User: The target is the HPr family phosphocarrier protein from Eubacteriales: MYSVEISVNNATGLHARPAAQLVGKAQKFSSKLIIHYNGKQADIKSIISVLAAGIKSGSVVTLEAEGSDEVEAANAIKELIESFTD
The starting antibody Fv, numbered sequentially along each chain, is: VH: QVKLQQSGAEFVKAGASVKLSCKTSGYSITNQIIHWVKQSPGQGLEWIGEIVPYDDKTNYNQKFKGKATLTVDKSSSTAYMHLNSLTSEDSAVYYCTSKRARKESWGQGTTVTVSS VL: DIELTQSPLSLPVSLGDQASISCTSSQSLLNRIGRYSLHWYLQKPGQSPKLLIYTASNRASGVPDRFSGSGSGTDFTLKISRVEAADLGIYFCSQSLNNTVTFGGGTKLEIK

Modelled complex:
Amino acid sequence: MYSVEISVNNATGLHARPAAQLVGKAQKFSSKLIIHYNGKQADIKSIISVLAAGIKSGSVVTLEAEGSDEVEAANAIKELIESFTD
Amino acid sequence: QVKLQQSGAEFVKAGASVKLSCKTSGYSITNQIIHWVKQSPGQGLEWIGEIVPYDDKTNYNQKFKGKATLTVDKSSSTAYMHLNSLTSEDSAVYYCTSKRARKESWGQGTTVTVSS
Amino acid sequence: DIELTQSPLSLPVSLGDQASISCTSSQSLLNRIGRYSLHWYLQKPGQSPKLLIYTASNRASGVPDRFSGSGSGTDFTLKISRVEAADLGIYFCSQSLNNTVTFGGGTKLEIK
Repeated sequence: MYSVEISVNNATGLHARPAAQLVGKAQKFSSKLIIHYNGKQADIKSIISVLAAGIKSGSVVTLEAEGSDEVEAANAIKELIESFTD
Repeated sequence: QVKLQQSGAEFVKAGASVKLSCKTSGYSITNQIIHWVKQSPGQGLEWIGEIVPYDDKTNYNQKFKGKATLTVDKSSSTAYMHLNSLTSEDSAVYYCTSKRARKESWGQGTTVTVSS
Repeated sequence: DIELTQSPLSLPVSLGDQASISCTSSQSLLNRIGRYSLHWYLQKPGQSPKLLIYTASNRASGVPDRFSGSGSGTDFTLKISRVEAADLGIYFCSQSLNNTVTFGGGTKLEIK
């Protein structure tokens, strides 16, 4: 199991377009990928799960990855989320 | 299964430097996290630090900052630890370890003996 | 730094006995996602350490079910229900909270 902290710095947080991009990227990895936010858990391979978590701009979240590609997956997702602009 | 093969024993004079190697096989090194651990005489274990080969990010035990430098050569799947300004207190067995998923592998250890 | 104190330092047993090893932390090992960052290792004579238990209570792959970990907060225990000759060696607890790692001083499990 591998975890990273991720800063959600874009203006809209993980809504709409960013959420769709996140889910699409996450589905390319074999690892289980869970974001922890304000006591909630979001399976980031599920668009409904990501949207339901309501992850807002300015948040810091914890991503847990577990699987054969967990390090690559966690870092790729962190790079993606932190690259989002508006 | 990840396997870790460490370099051979080192016999060096105080004040010298040494570079230890840890060759990984069985999995892509970019899906591993490499830690280094010192085992002193009397069998105490001290964590030196870690390197994430994916992005070369390092995290050191404060005690070993300035003493140890961790690097990775991804093309050879080999992690390295450089120890500088050796003293007799650096005489120990040094392990590399690999963590991935719920698995952890340890190398066989490299003995470093520092003479005055 | 987080200190880990193991007890006892030496634990002589007969084969087939139950063994219990304590690890006490100077501060809570609960991480921000609700898991205890406490792990157990066995180092057999002449060998490198091997992971037995991760996150307080989860057995690593290939570890027999006679090994069990428990505890919370600052107090953790490793139990061996029936000691076998292959279980002899030095047991270490370790913590990984906040991306730093420390080890306990070790407990030597040896034949009485």

Advisor: Every structure here, and every gain, loss or tie, is a computational estimate rather than a measurement.

User: What does heavy-chain p.Ile33Leu + p.Arg102Asn + light-chain p.Ile33Trp do?

Advisor: It ranks far worse than the starting design, which remains the reference, the best design so far. Originally, heavy-chain Ile33 rests on target Tyr2, heavy-chain Arg102 forms a salt bridge with target Glu66, and light-chain Ile33 lies against target His36, Thr62 and Glu64. The mutant has no reliable pose, so the cause is unclear.

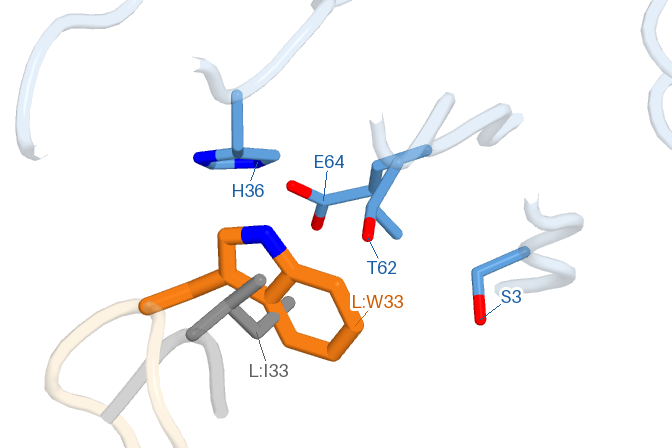
Light-chain p.Ile33Trp near target His36, Thr62 and Glu64, with the old side chain gray, the new one orange and target residues blue. Throughout, dashed lines are the polar contacts of just the one model drawn; the text counts only contacts that most of the models share.

User: And heavy-chain p.Ser28Thr + p.Gln32Met + light-chain p.Ile33Trp?

Advisor: This also comes out far behind in the prediction. Heavy-chain Ser28 and Gln32, in CDR-H1, only graze target Glu72 and Val71 beforehand, and the new complex is too uncertain to interpret.

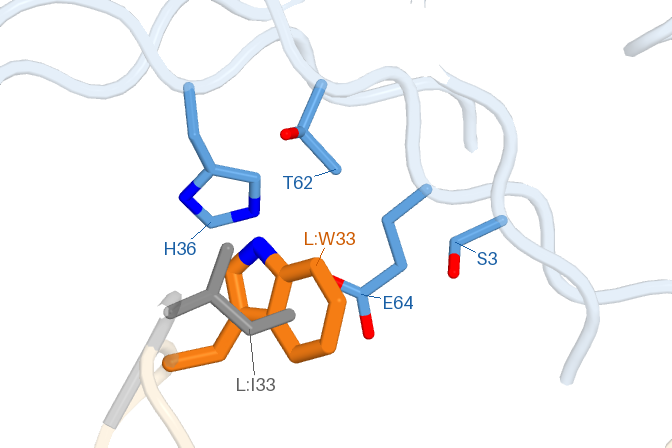
Light-chain p.Ile33Trp with target Ser3, His36, Thr62 and Glu64.

User: How about heavy-chain p.Thr30Asn + p.Asp55Asn + light-chain p.Ile33Trp?

Advisor: It ranks better and becomes the reference. Heavy-chain Asn30 stays against target Glu72 without threonine's hydrogen bond, while position 55 still just brushes target Asn75. Light-chain Trp33, in CDR-L1, keeps isoleucine's contacts and adds target Met1. Its broad ring may cover this strand surface more fully, and losing heavy-chain Asp55's charge may suit the acidic neighborhood. Since tryptophan also appears in both earlier designs, the accompanying mutations evidently matter.

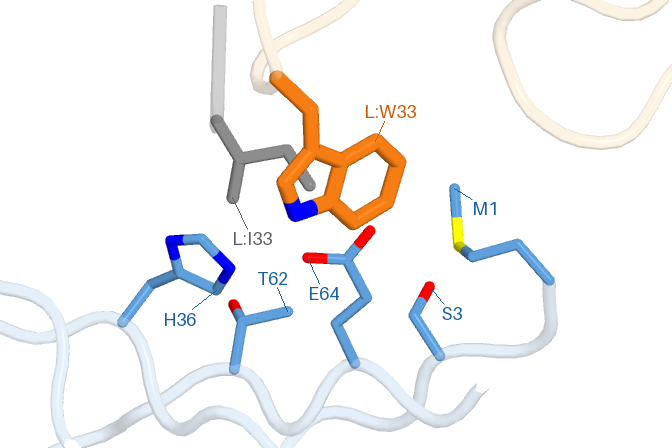
Light-chain p.Ile33Trp beside target Met1, His36, Thr62 and Glu64.

User: What happens with heavy-chain p.Arg100Tyr + p.Arg102His + light-chain p.Arg32Ser?

Advisor: The combination is predicted to be deleterious. In CDR-H3, heavy-chain Tyr100 loses arginine's faint contact with target Glu70, and His102 touches target Glu66 without the salt bridge. Light-chain Ser32 gives up the bridge to target Glu5. Removing three positive charges facing glutamates plausibly hurts, though their shares cannot be separated.

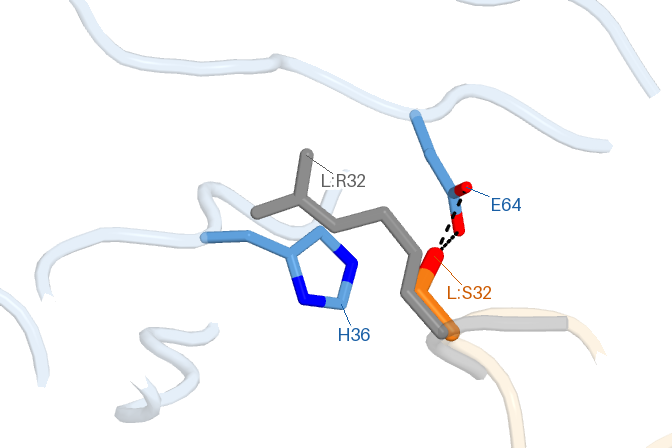
Light-chain p.Arg32Ser near target His36 and Glu64, with the old binder laid onto the new pose.

User: What about heavy-chain p.Val52Thr + p.Tyr54Phe + light-chain p.Arg35Phe?

Advisor: It ranks far worse, with no dependable pose. In the reference's CDR-H2, Val52 skims target Tyr2 and Val71, and Tyr54 lies on target helix residues Glu72 and Asn75. Light-chain Arg35 pairs with target Glu64, which phenylalanine cannot do, but the culprit is unknown.

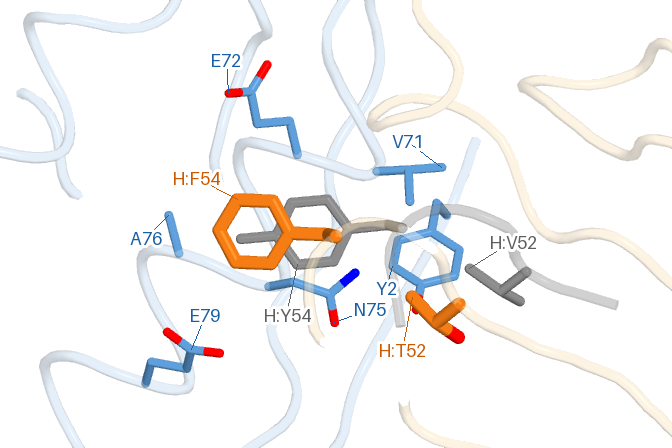
Heavy-chain p.Tyr54Phe + p.Val52Thr with target Tyr2, Val71, Glu72 and Asn75.

User: How does heavy-chain p.Val52Arg + p.Ala101Gly + p.Arg102Thr fare?

Advisor: It falls far behind in the prediction, and the pose shifts. Heavy-chain Arg52 reaches target Tyr2 and the Ser3 backbone, but Gly101 lacks alanine's backbone hydrogen bonds to target Met1 and Glu70. Heavy-chain Thr102 touches target Ser68 instead of pairing with Glu66. Although new bonds form elsewhere, heavy-chain Asn31 loses contact with target Asp69 and the Glu72 backbone. The long arginine may be displacing the binder.

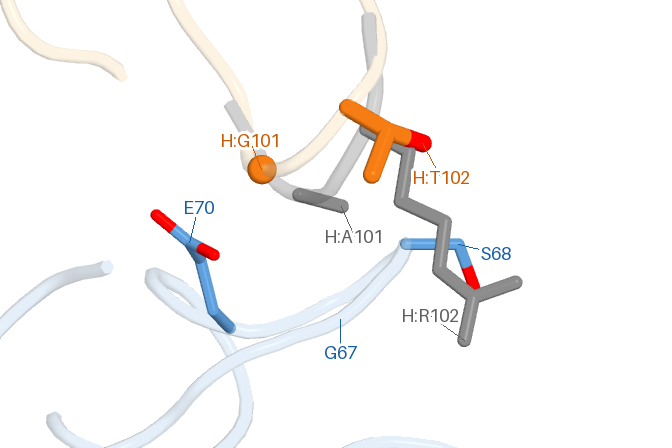
Heavy-chain p.Ala101Gly + p.Arg102Thr near target Gly67, Ser68 and Glu70, with the old binder laid onto the new pose.

User: What does heavy-chain p.Tyr27Asp do alone?

Advisor: It is predicted to be beneficial and is carried forward. Tyrosine touches target Ser68 and bonds to its backbone, whereas aspartate makes no lasting contact. Heavy-chain Asn31 now bonds to that backbone, and heavy-chain Tyr54 gains target Ala76. Removing the ring may let these neighbors settle better, despite the loss of two links: heavy-chain Asn31 to the target Glu72 side chain, and light-chain Arg35 to target Glu64.

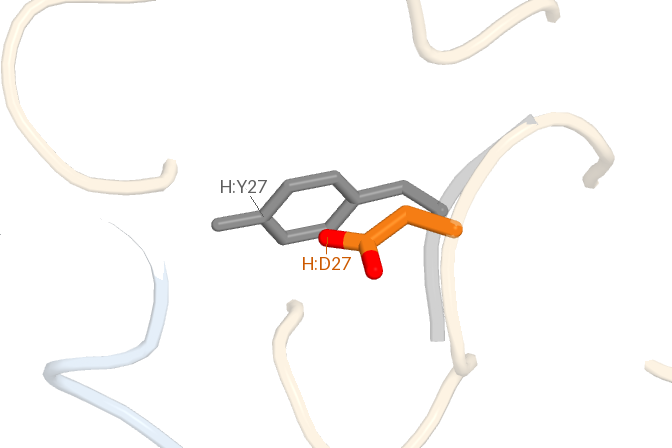
Heavy-chain p.Tyr27Asp, with the old binder laid onto the new pose and no target residue close enough to draw.

User: And heavy-chain p.Asn30Thr + p.Tyr54Phe + p.Arg100Tyr?

Advisor: That design ranks worse. Heavy-chain Thr30 regains its hydrogen bond to target Glu72. Heavy-chain Phe54 still covers target Glu72, Asn75, Ala76 and Glu79, but lacks the hydroxyl that bonds to Glu79. Heavy-chain Tyr100 drops arginine's bond to the target Ser68 backbone. These losses may outweigh the gain.

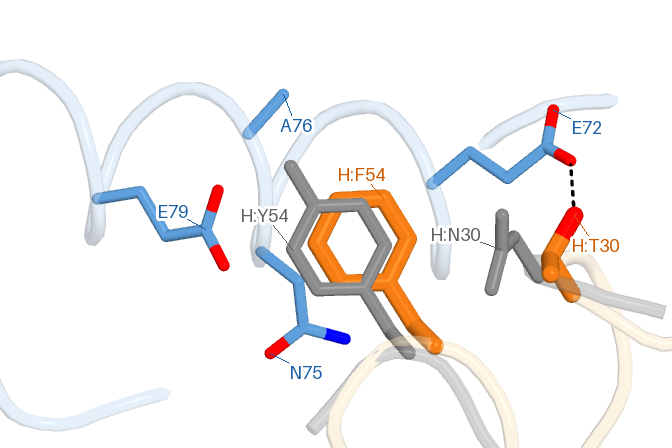
Heavy-chain p.Tyr54Phe + p.Asn30Thr against target Glu72, Asn75, Ala76 and Glu79.

User: What of heavy-chain p.Asn30Lys + p.Arg100Phe + light-chain p.Arg32Ser?

Advisor: The prediction puts it far behind, without a trustworthy pose. In the reference, heavy-chain Asn30 touches target Glu72, heavy-chain Arg100 bonds to target Ser68, and light-chain Arg32 engages target Glu5 and Thr62. Losing both arginines again is a possible cause, but neither is isolated.

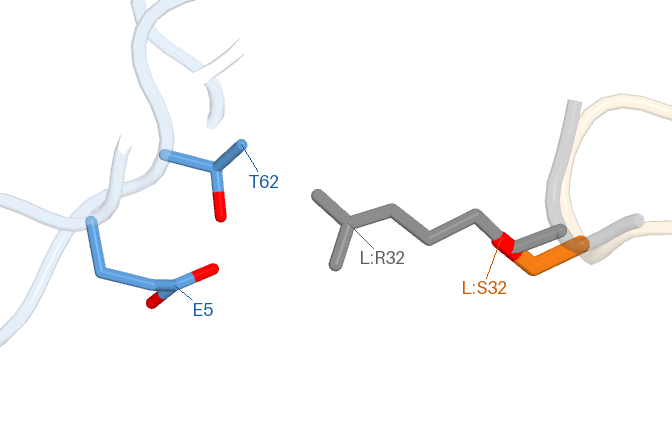
Light-chain p.Arg32Ser near target Glu5 and Thr62, with the variant laid onto the earlier pose.

User: How does heavy-chain p.Gln32Met + p.Val52Ile + p.Arg102Asn compare?

Advisor: It comes out ahead in the prediction and is the new reference. Heavy-chain Met32 still only grazes target Val71, and Ile52 target Tyr2 and Asn75. Heavy-chain Asn102 abandons the salt bridge to target Glu66, while light-chain Arg32 settles against target Thr62. The contacts hardly explain the gain, but that bridge appears dispensable.

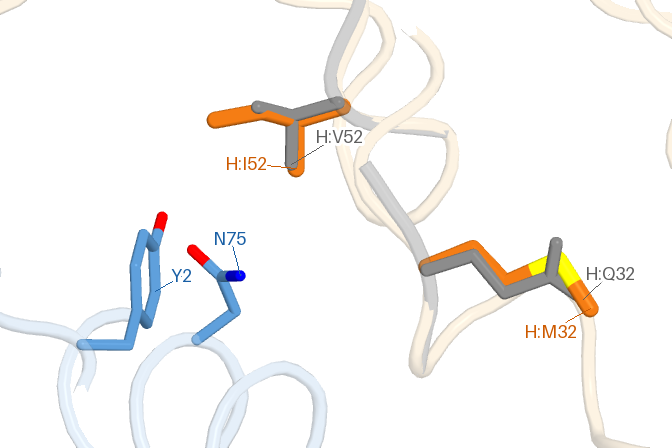
Heavy-chain p.Val52Ile + p.Gln32Met near target Tyr2 and Asn75.

User: What is the effect of heavy-chain p.Ala101Trp?

Advisor: It is predicted to be strongly deleterious. The backbone bond to target Glu70 survives and the ring adds contacts with target Glu66 and Gly67, but heavy-chain Tyr54 loses target Ala76. Bulk beside this target loop probably disturbs how the rest of the binder sits.

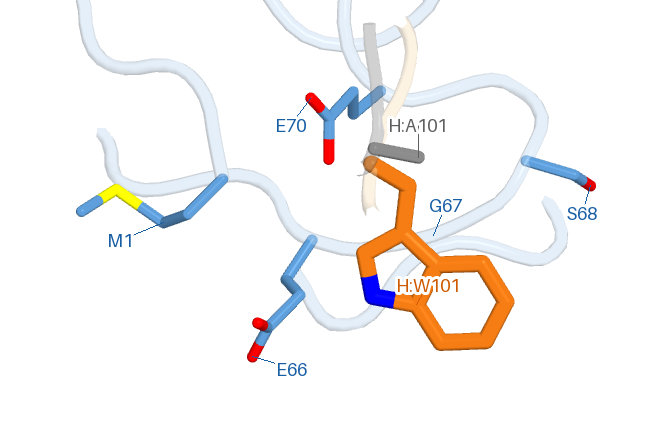
Heavy-chain p.Ala101Trp among target Met1, Glu66, Gly67, Ser68 and Glu70.

User: And heavy-chain p.Asn30Leu + p.Asn31Lys + light-chain p.Trp33Thr?

Advisor: It ranks far worse. Heavy-chain Leu30 leaves target Glu72, and Lys31 loses asparagine's bonds to the target backbone at Ser68, Val71 and Glu72. Light-chain Thr33 bonds to target Glu64 but gives up Met1, Ser3 and Thr62. Heavy-chain Tyr54 also loses target Ala76 and Glu79. New polar contacts apparently cannot replace the close fit of the short amides and broad ring.

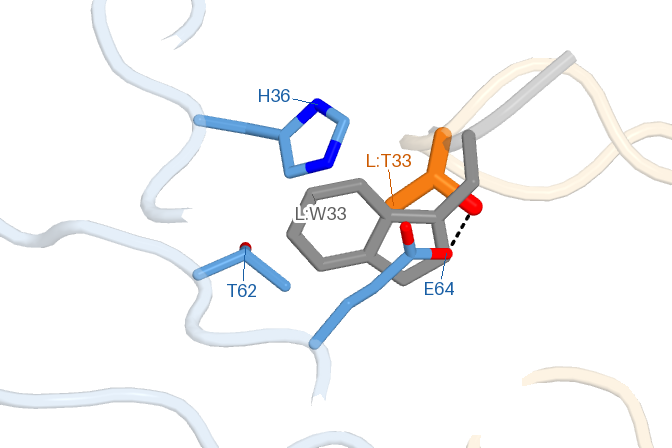
Light-chain p.Trp33Thr near target His36, Thr62 and Glu64, with the old binder laid onto the new pose.

User: What about heavy-chain p.Asn30Ser + p.Ile52Val + p.Ala101Val?

Advisor: This lands far behind in the prediction. Heavy-chain Val52 rests on target Tyr2, but Ser30 and Tyr54 both lose target Glu72. Heavy-chain Val101 touches target Glu66 and forfeits the Glu70 bond, perhaps because its branched side chain crowds the site. Light-chain Arg35 also approaches the like-charged target Lys32.

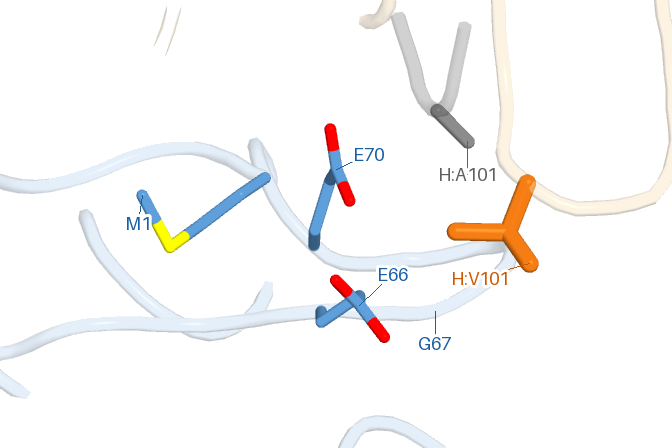
Heavy-chain p.Ala101Val with target Met1, Glu66, Gly67 and Glu70.

User: How does heavy-chain p.Ile33Leu + p.Ala101Gly + p.Lys103Ile do?

Advisor: It ranks better and takes over as the reference. Heavy-chain Leu33 keeps the hydrophobic contacts with target Tyr2 and Val71, Gly101 keeps the backbone bond to target Glu70, and position 103 still has no stable contact. Heavy-chain Arg100 now lies against target Ser68. Glycine may allow a closer approach, though it is not tested alone and also appears in an earlier design that ranks far worse.

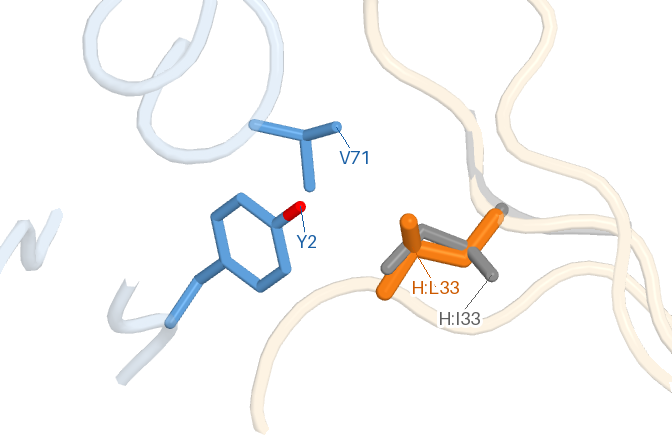
Heavy-chain p.Ile33Leu beside target Tyr2 and Val71.

User: What does heavy-chain p.Tyr54Val do?

Advisor: The predicted effect is strongly deleterious. Tyrosine spans target Glu72, Asn75, Ala76 and Glu79 and bonds to the last, while valine reaches only Asn75. A new salt bridge from heavy-chain Lys57 to target Glu82 does not compensate, suggesting that this helix face needs the long, flat side chain.

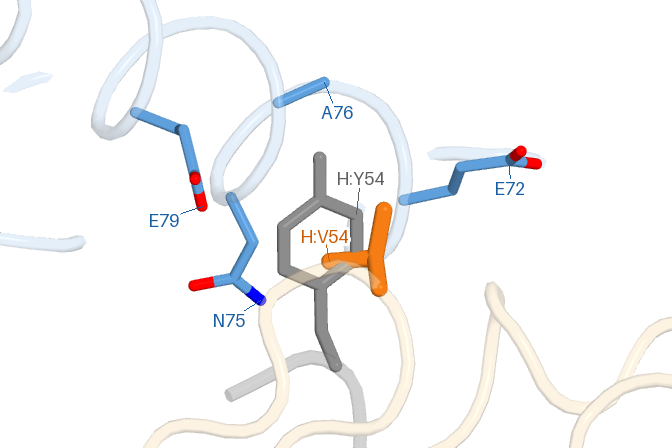
Heavy-chain p.Tyr54Val facing target Glu72, Asn75, Ala76 and Glu79.

User: And heavy-chain p.Gly101Thr?

Advisor: It ranks worse. Threonine keeps the backbone bond and adds hydrogen bonds to target Glu70 and the Met1 backbone, yet neighboring heavy-chain Arg100 loses its hold on target Ser68. Room at this position seems to matter more than extra bonds.

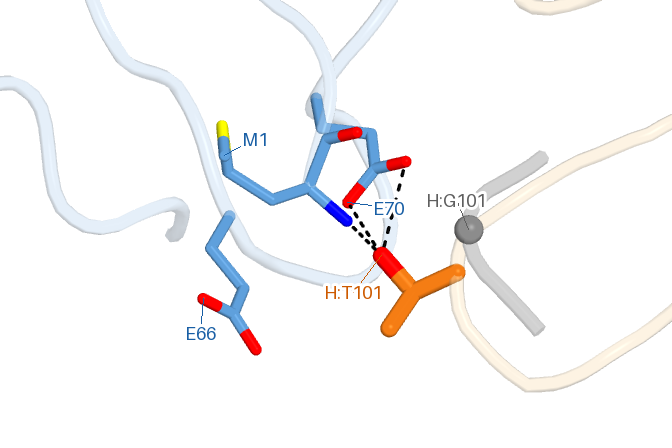
Heavy-chain p.Gly101Thr near target Met1, Glu66 and Glu70.

User: What happens with heavy-chain p.Asn30Arg + p.Tyr54His + p.Gly101Ser?

Advisor: It comes out far behind in the prediction, with no credible pose. All three replaced residues contact the target helix spanning Glu70 to Glu79. Histidine's shorter reach or the added bulk at the other two positions could be responsible.

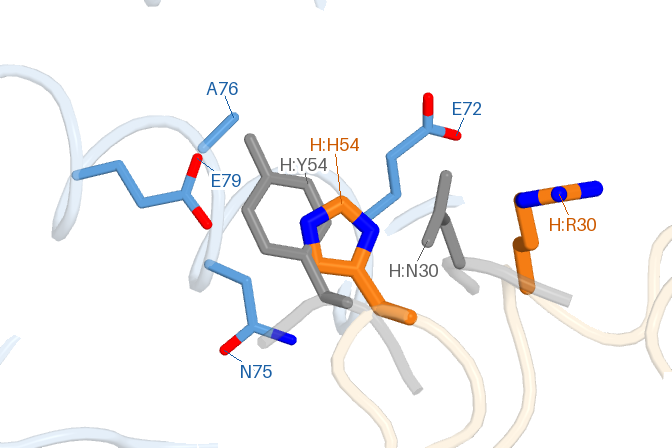
Heavy-chain p.Tyr54His + p.Asn30Arg with target Glu72, Asn75, Ala76 and Glu79.

User: How about heavy-chain p.Asn30Asp + p.Asn31Ser + p.Lys57Leu?

Advisor: It ranks far worse, and its pose is unresolved. Aspartate would put a negative charge beside target Glu72, and serine may be too short for asparagine's bonds to the target backbone. Heavy-chain Lys57 has no steady contact to lose. These explanations remain inferences.

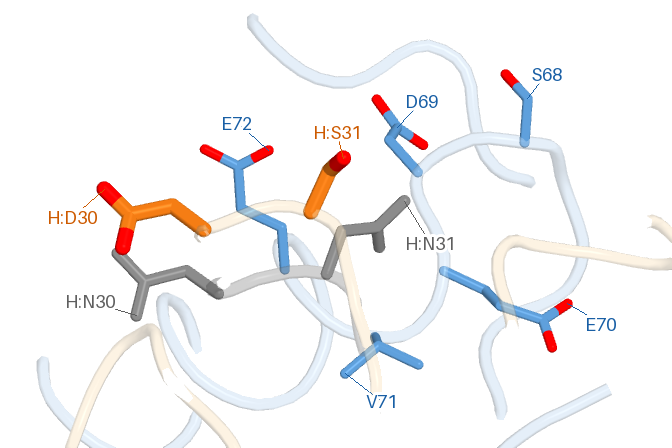
Heavy-chain p.Asn30Asp + p.Asn31Ser near target Ser68, Asp69, Val71 and Glu72.

User: Which design is best overall, and what does this target want?

Advisor: The best carries heavy-chain p.Tyr27Asp + p.Thr30Asn + p.Gln32Met + p.Ile33Leu + p.Val52Ile + p.Asp55Asn + p.Ala101Gly + p.Arg102Asn + p.Lys103Ile + light-chain p.Ile33Trp. It ranks far better than the start and has a confidently predicted interface.

Its sequence is: VH: QVKLQQSGAEFVKAGASVKLSCKTSGDSINNMLIHWVKQSPGQGLEWIGEIIPYNDKTNYNQKFKGKATLTVDKSSSTAYMHLNSLTSEDSAVYYCTSKRGNIESWGQGTTVTVSS VL: DIELTQSPLSLPVSLGDQASISCTSSQSLLNRWGRYSLHWYLQKPGQSPKLLIYTASNRASGVPDRFSGSGSGTDFTLKISRVEAADLGIYFCSQSLNNTVTFGGGTKLEIK

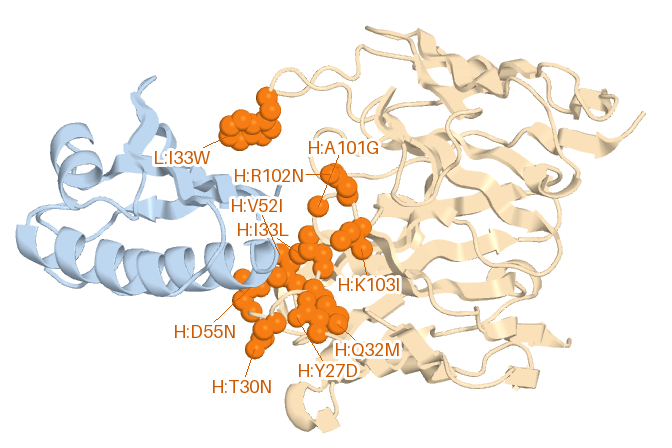
The final complex, with the target pale blue, the binder pale orange and side chains that differ from the start as orange spheres.

On the heavy chain, the predictions favor short, neutral amides at 30 and 31, against target Glu72 and the nearby backbone, and an aliphatic residue at 33 on target Tyr2 and Val71. They favor tyrosine at 54, lying along the helix with its hydroxyl on target Glu79. Arginine at 100 holds target Ser68, beside a tiny residue at 101 whose backbone bonds to target Glu70. On the light chain, they favor Arg32 for target Glu5 and Thr62, and Trp33 across target Met1, His36, Thr62 and Glu64.

Single mutations argue most clearly against bulk at heavy-chain 101, shrinking heavy-chain Tyr54, and keeping tyrosine rather than aspartate at heavy-chain 27. The other preferences rest on combined mutations and are less certain. Overall, the predictions disfavor adding a contact at the cost of the fit around target Ser68 and the adjoining helix.